The target is a bacterial thioredoxin-like fold domain-containing protein, with this sequence: MAAKDKHVILLVSQWCATCPDADALWRKLQAEYGFKYEVLDVAQPEGRMWAKKLVVRAVPSTIIDGKLVFVGVPDEAEARKAIES

The starting antibody Fv, numbered sequentially along each chain, is: VH: EVQLVESGGGLVQPGGSLRLSCAASGFTFSYSNMNWVRQAPGKGLEWVGEIRSKLFGGTTHYAESVKGRFTISRDDSKNSLYLQMNSLKTEDTAVYYCARTQQYDSFSSSSDDDSDPWGQGTTVTVSS VL: DIVMTQTPLSLSVTPGQPASISCKSSQSLHHEFFGDLLNWVLQKPGQSPQRLIYEASKRDSGVPDRFSGSGSGTDFTLKISRVEAEDVGVYYCMQQLDGRTFGQGTKLEIK

Modelled complex:
Amino acid sequence: MAAKDKHVILLVSQWCATCPDADALWRKLQAEYGFKYEVLDVAQPEGRMWAKKLVVRAVPSTIIDGKLVFVGVPDEAEARKAIES
Amino acid sequence: EVQLVESGGGLVQPGGSLRLSCAASGFTFSYSNMNWVRQAPGKGLEWVGEIRSKLFGGTTHYAESVKGRFTISRDDSKNSLYLQMNSLKTEDTAVYYCARTQQYDSFSSSSDDDSDPWGQGTTVTVSS
Amino acid sequence: DIVMTQTPLSLSVTPGQPASISCKSSQSLHHEFFGDLLNWVLQKPGQSPQRLIYEASKRDSGVPDRFSGSGSGTDFTLKISRVEAEDVGVYYCMQQLDGRTFGQGTKLEIK
Repeated sequence: MAAKDKHVILLVSQWCATCPDADALWRKLQAEYGFKYEVLDVAQPEGRMWAKKLVVRAVPSTIIDGKLVFVGVPDEAEARKAIES
Repeated sequence: EVQLVESGGGLVQPGGSLRLSCAASGFTFSYSNMNWVRQAPGKGLEWVGEIRSKLFGGTTHYAESVKGRFTISRDDSKNSLYLQMNSLKTEDTAVYYCARTQQYDSFSSSSDDDSDPWGQGTTVTVSS
Repeated sequence: DIVMTQTPLSLSVTPGQPASISCKSSQSLHHEFFGDLLNWVLQKPGQSPQRLIYEASKRDSGVPDRFSGSGSGTDFTLKISRVEAEDVGVYYCMQQLDGRTFGQGTKLEIK
């Protein structure tokens, strides 16, 4: 599946010290690969729905095409692999 | 190192206005939630309000005692936090501090970047 | 508003002896991802406030091991195992779940 067709969701919360680092990484990669990117607060309905569905227990967490792929700030090389695969 | 420097305090009459500034350095200001906290002479600490980072839409939240009179704003290009105080009352007399919202790393028990220093404060005196 | 109640409001301690400060909140401070959003803050004489404890029990950088935080939900305690002269000041608990609310402060003095 082409990288531009992927859908990346970053789950965040207002007290999350490392959520900005994850956001910066995915924004960088979005500029390079063109995928859809959303940031969802787990305190809001849609973010809460994803956190419940995928049993997310920490933030930041990354969902790609409906699957929980990263917990924590991803390593850049691993994030590129996930987008390119 | 994280540093916060408040300025703009002074003497003002009741009903007057004053604008405080907080200059930030040593962290990515645009991703940080920021607060104003005050301390009246001989009293405890009282939260004034918060402005959230761009990640959360830059929303503001205020203590009931200042709603409608005080406005918190930020300029991320200048790493600066502001407090506009209108309709000042004698009970607003205090040292005003800026502070970063304390953040948590859910994946580390380390204290590396867990330090959240406060500024040195700037004094506001509201007196006739 | 979440109300924070500290006891005692004043504490006079002989050097080397322990001290204990209680903080109660009007509602649970528990967050499913971040634990208890309760901080302990110290303001030494003539200084700005400084964080000692975050997430109820985690010591900030440079805070000595003699400081420990405990508790959960609505009941929290700060303990100093052996009080030293440098520990003098006012200790505040502060919640961060909904805005920020400080306890009244506990003034620690040396006997």

All structures and outcomes here are computed predictions, so real binding may differ.

Round 1 tries heavy Y31K+D114Y, which scores above the starting design and becomes the current lead. Heavy Y31 lies against target P20 and hydrogen-bonds to D23. Lysine keeps the proline contact and forms a salt bridge with target D21 instead, a sensible match for an acidic stretch of helix. In CDR-H3, heavy Y114 reaches target A17, where aspartate had no lasting contact, while heavy L55 also settles against target C19 and P20. Either swap could be responsible.

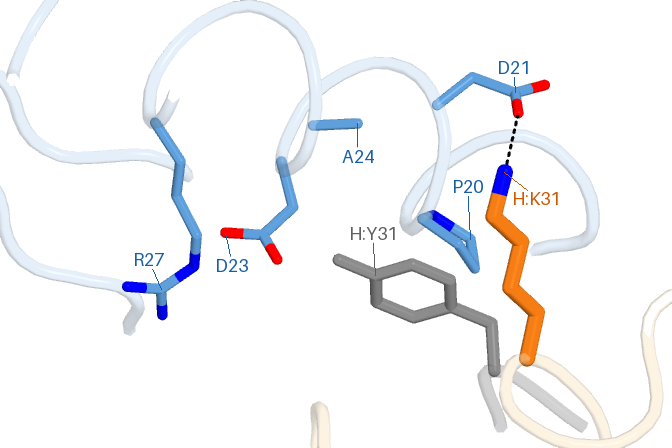
Heavy Y31K near target P20, D21 and D23, with the old side chain in gray, the new one in orange and the target in blue. Only one of the repeated predictions is pictured each time, with dashes for its possible hydrogen bonds; the discussion ignores those that don't recur across predictions.

Round 2 combines heavy F56S+Y104V with light Q96L and ranks far worse than the current lead. In the lead, heavy F56 covers target V12, S13, Q14 and D41, while heavy Y104 and light Q96 both rest against target W15 and hydrogen-bond to it through their backbones. The variant cannot be placed reliably on the target, so lost aromatic surface is only a plausible explanation.

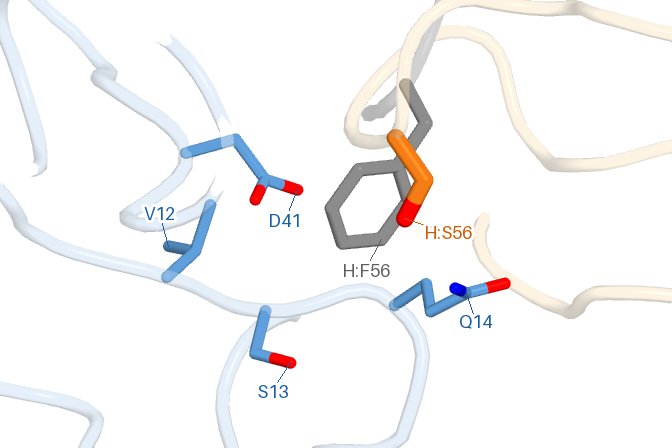
Heavy F56S with target V12, S13, Q14 and D41.

Round 3 makes a single swap, heavy Q103E, and it is predicted to be deleterious. This CDR-H3 glutamine hydrogen-bonds to the backbone of target Q14 and sits against W15 and A17. Glutamate retains only the A17 contact. The side chains are nearly identical in shape, but glutamate is charged and lacks the amide's hydrogen-bond donor, which suggests that the site prefers a neutral donor.

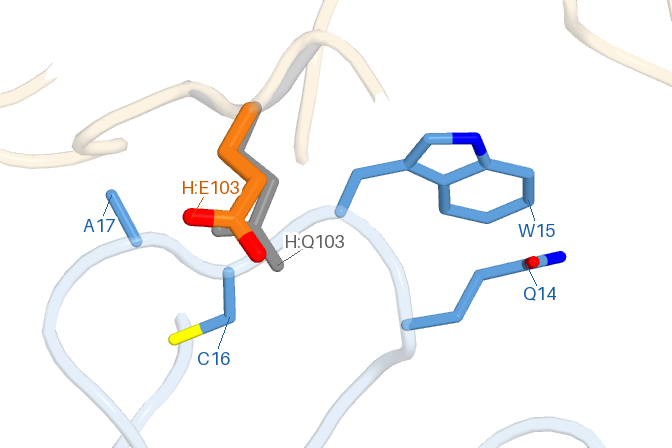
Heavy Q103E beside target Q14, W15 and A17.

In round 4, heavy R52G+Y104F is computed to be strongly unfavorable. The swaps remove a CDR-H2 arginine that hydrogen-bonds to target Q14, along with the hydroxyl of a tyrosine whose backbone pairs with target W15 and A17. Phenylalanine could in principle keep that pairing, and glycine may loosen its own loop, but no trustworthy model of the complex emerges to show the cause.

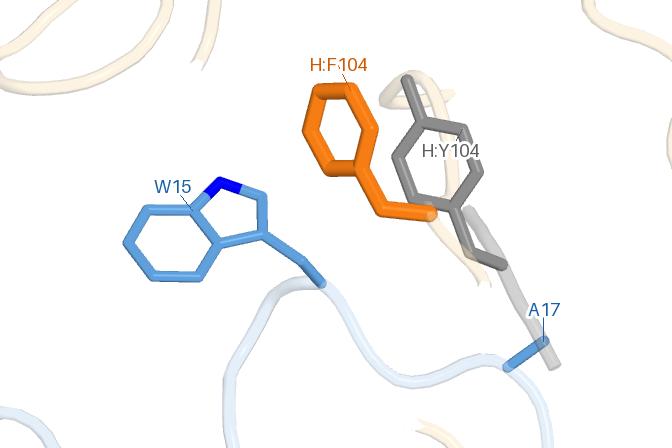
Heavy Y104F with target W15 and A17.

Round 5 pairs heavy F56Y with light L37I and scores below the current lead. The new CDR-H2 tyrosine stays against target V12, S13 and Q14 and adds a hydrogen bond to the S13 backbone, but loses contact with D41. Light I37 meets target W15 as leucine did. An extra hydrogen bond is evidently no guarantee of improvement, though the cost could come from either swap.

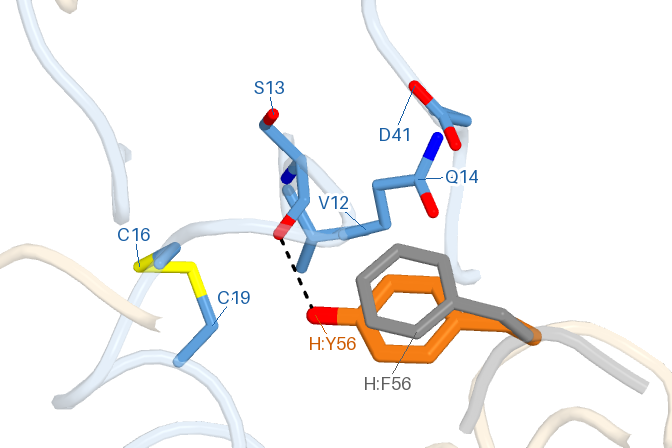
Heavy F56Y among target V12, S13, Q14 and D41.

Round 6, heavy Y114T with light F34L, is expected to hurt. Threonine gives up the tyrosine's contact with target A17. In CDR-L1, light F34 fits against target S13, W15, C16 and V59, whereas leucine keeps W15 and otherwise meets V42 and A43. Both swaps replace a broad ring with something smaller, so poorer packing at either site may explain the result.

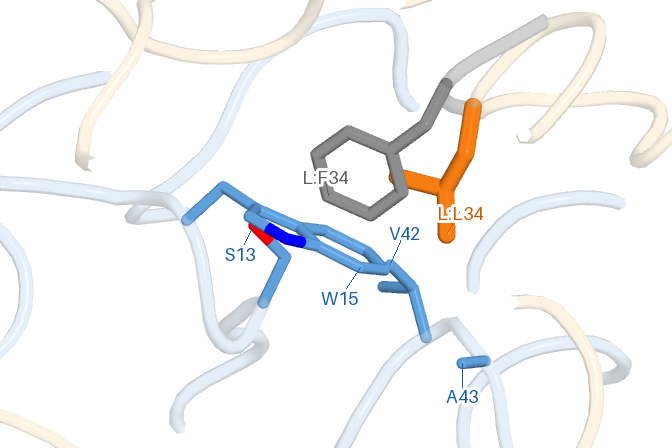
Light F34L near target S13, W15, V42 and A43, with the old binder overlaid on the new pose.

Round 7 brings light F33V+R100L, which ranks worse. Light F33 spreads across target V42 and the loop from V56 to V59, but valine reaches only A58 and V59. Light position 100 has no consistent contact before or after. The shrunken footprint is the likelier cause, although an indirect effect of losing the arginine remains possible.

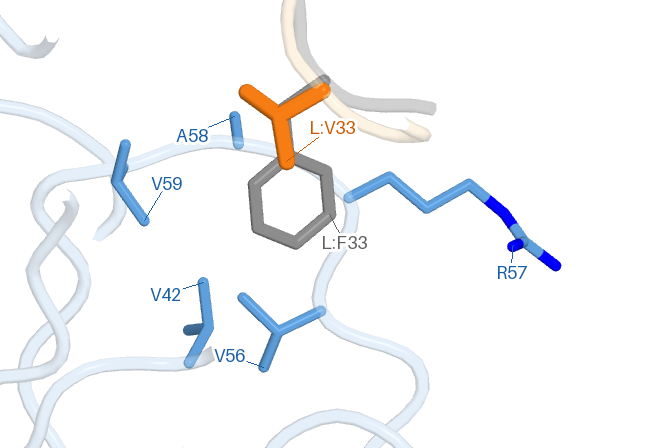
Light F33V facing target V42 and V56 through V59.

In round 8, heavy E50N+R52K is predicted to be beneficial, and both swaps join the current lead. Heavy E50 only grazes target Q14, and asparagine makes no stable contact. Lysine trades the arginine's hydrogen bond to Q14 for a faint touch. Nearby, heavy L55 gains target V12 and heavy Q103 gains target C16, while heavy N33 loses its bond to the Q14 backbone. These mixed changes do not clearly explain the gain.

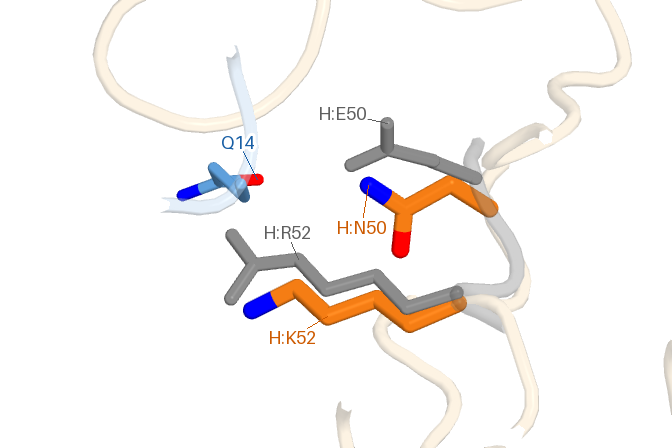
Heavy E50N+R52K next to target Q14.

Round 9 tests heavy K31Y+Q103E+S115D, and the result scores far below the current lead. Restoring tyrosine keeps target P20 but forfeits the D21 salt bridge. Glutamate again holds only target A17, losing the Q14 backbone bond, W15 and C16. Heavy position 115 stays out of the interface. Heavy L55 also slips off target V12, C19 and P20, though heavy F107 gains V59. Given round 3, glutamate probably accounts for part of the drop.

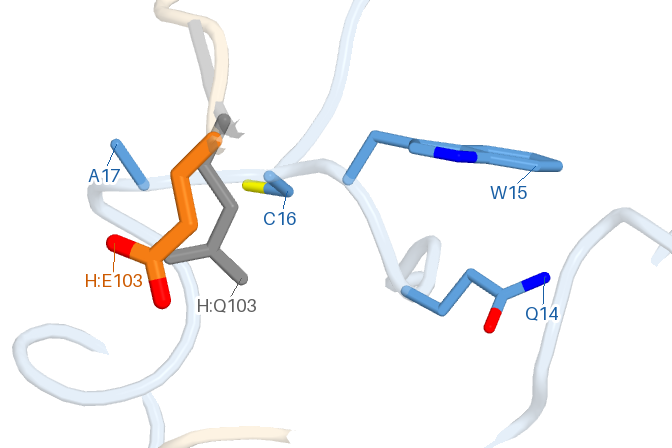
Heavy Q103E along target Q14 through A17.

Round 10 puts heavy S115D with light H31D+L97F, a combination that is computed to be favorable and becomes the current lead. Heavy D115 makes no regular contact, and light D31 leans on target W15 as histidine did. In CDR-L3, light L97 rests against W15, while phenylalanine merely brushes it and Q14. The contacts offer no obvious reason for the improvement.

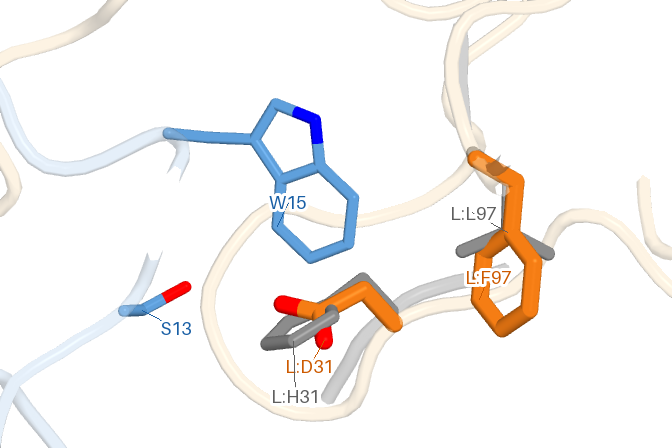
Light H31D+L97F around target S13 and W15.

Round 11 introduces heavy L55K+Q103M, which is expected to hurt considerably. Heavy L55, in CDR-H2, nestles among target C19, P20, D23 and V39. Lysine keeps only P20 and adds a salt bridge to D21. Methionine retains target W15 and A17 but loses C16 and the Q14 backbone bond. Heavy F56 also shifts from target V12, S13 and D41 toward P20. The new charge pair apparently cannot offset these losses.

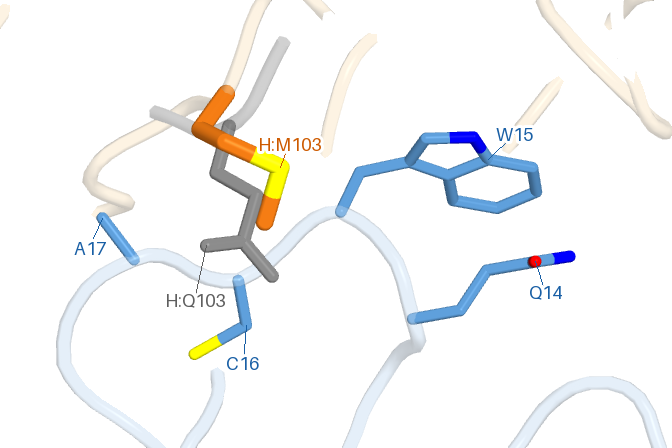
Heavy Q103M beside target Q14, W15, C16 and A17.

With heavy L55M and light F33P, round 12 ranks far worse. The model gives no dependable arrangement, so the new contacts are unknown. Proline restricts the backbone and is unlikely to cover target V56 through V59 as phenylalanine does, while flexible methionine may fit less snugly than leucine beside target C19 and P20.

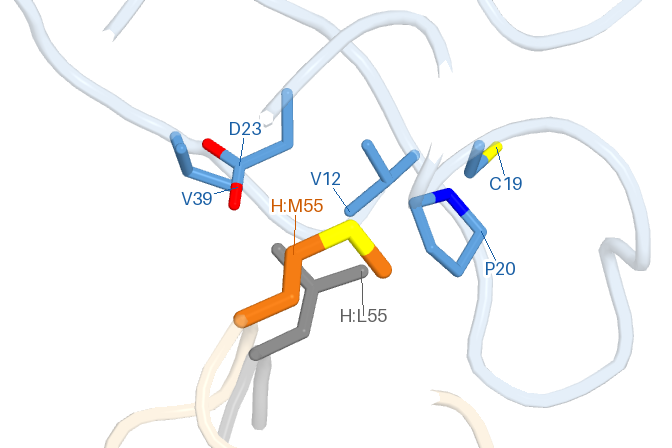
Heavy L55M among target C19, P20, D23 and V39.

Round 13 tries heavy K52R+Q103G, predicted to be strongly deleterious. Arginine recovers its hydrogen bond to target Q14. Glycine, having no side chain, loses the bond to the Q14 backbone and the C16 contact, and only skims W15 and A17. Removing the glutamine looks like the main cost, although the swaps are not tested separately.

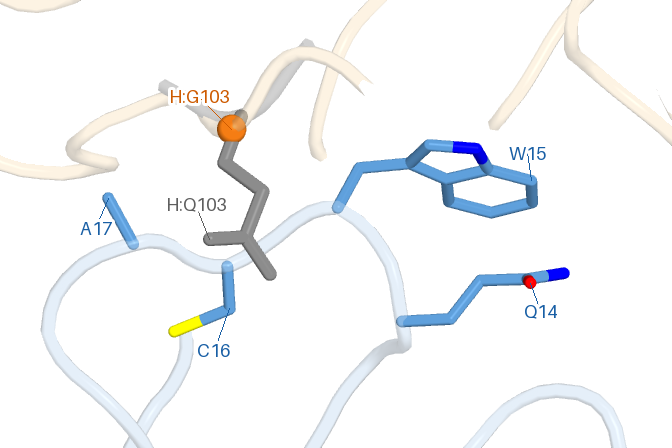
Heavy Q103G with target Q14 through A17.

In round 14, heavy L55A+Q103K scores far below the current lead. Alanine no longer reaches the target patch that leucine covers. Lysine still lies along target W15, C16 and A17 but lacks the Q14 backbone bond, even though it can donate hydrogen bonds. Glutamine's length and geometry may therefore matter too, though the lost leucine could explain much of the drop.

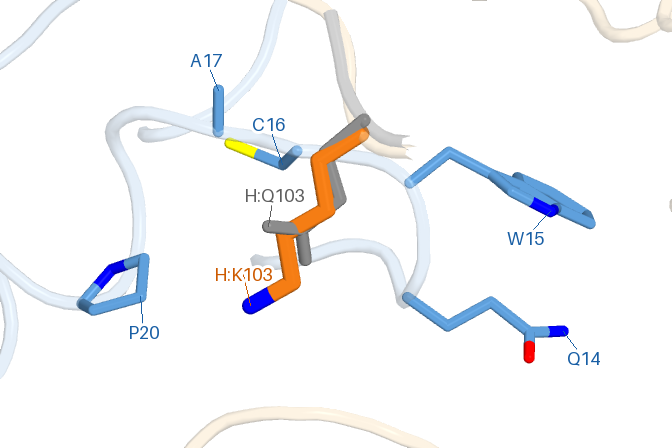
Heavy Q103K near target Q14 through A17 and P20.

Round 15 makes the single swap heavy N33H, which ranks better and is kept. In the lead, this CDR-H1 asparagine has only marginal contact with target Q14. Histidine both presses against Q14 and hydrogen-bonds to its backbone. The gain belongs to this swap, probably because the ring offers a packing surface and a polar nitrogen together.

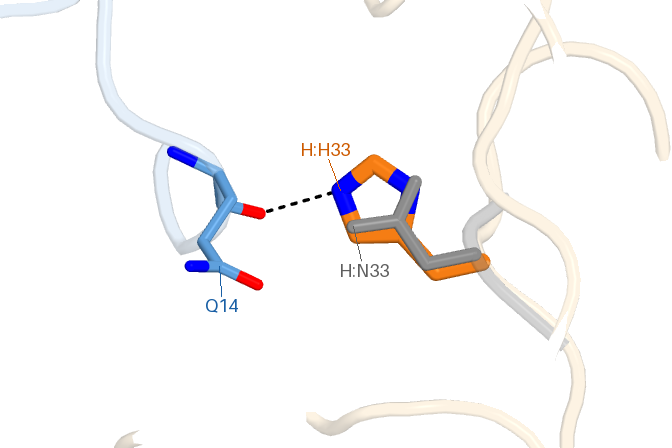
Heavy N33H next to target Q14.

The best design overall carries heavy Y31K+N33H+E50N+R52K+D114Y+S115D and light H31D+L97F. It ranks far better than the start, and its interface is predicted with confidence: VH: EVQLVESGGGLVQPGGSLRLSCAASGFTFSKSHMNWVRQAPGKGLEWVGNIKSKLFGGTTHYAESVKGRFTISRDDSKNSLYLQMNSLKTEDTAVYYCARTQQYDSFSSSSDDYDDPWGQGTTVTVSS VL: DIVMTQTPLSLSVTPGQPASISCKSSQSLHDEFFGDLLNWVLQKPGQSPQRLIYEASKRDSGVPDRFSGSGSGTDFTLKISRVEAEDVGVYYCMQQFDGRTFGQGTKLEIK

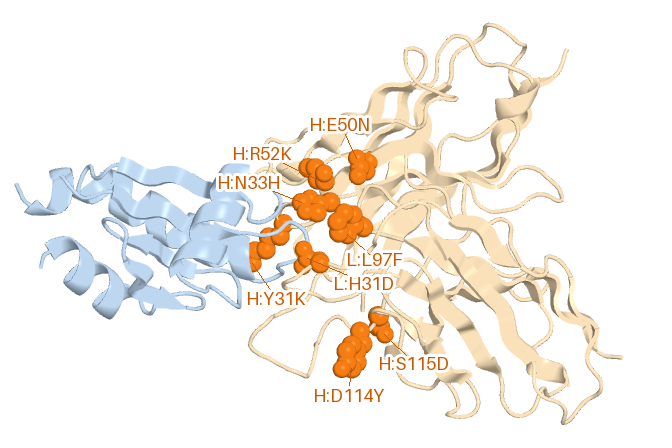
The final complex, with the target in pale blue, the binder in pale orange and side chains that differ from the start as orange spheres.

The predictions favor a binder that grips the target's Q14 to A17 loop by its backbone. The clearest preferences are glutamine at heavy 103 and histidine at heavy 33, both bonded to the Q14 backbone. Heavy Y104 adds backbone pairing with target W15 and A17, while light D31, F34, L37, Q96 and F97 gather around the tryptophan.

Around that center, the favored side chains are large and hydrophobic: heavy L55 by target C19 and P20, heavy F56 by V12 and D41, and light F33 and F34 by V59. Lysine at heavy 31 suits the acidic target D21. These preferences come from combined swaps and are less certain. Heavy D105, S106 and F107 also contact the target but are never varied.

The predictions argue against replacing heavy Q103, even with similarly shaped glutamate, against shrinking the hydrophobic side chains at the interface, and against giving up broad packing for an extra hydrogen bond or salt bridge.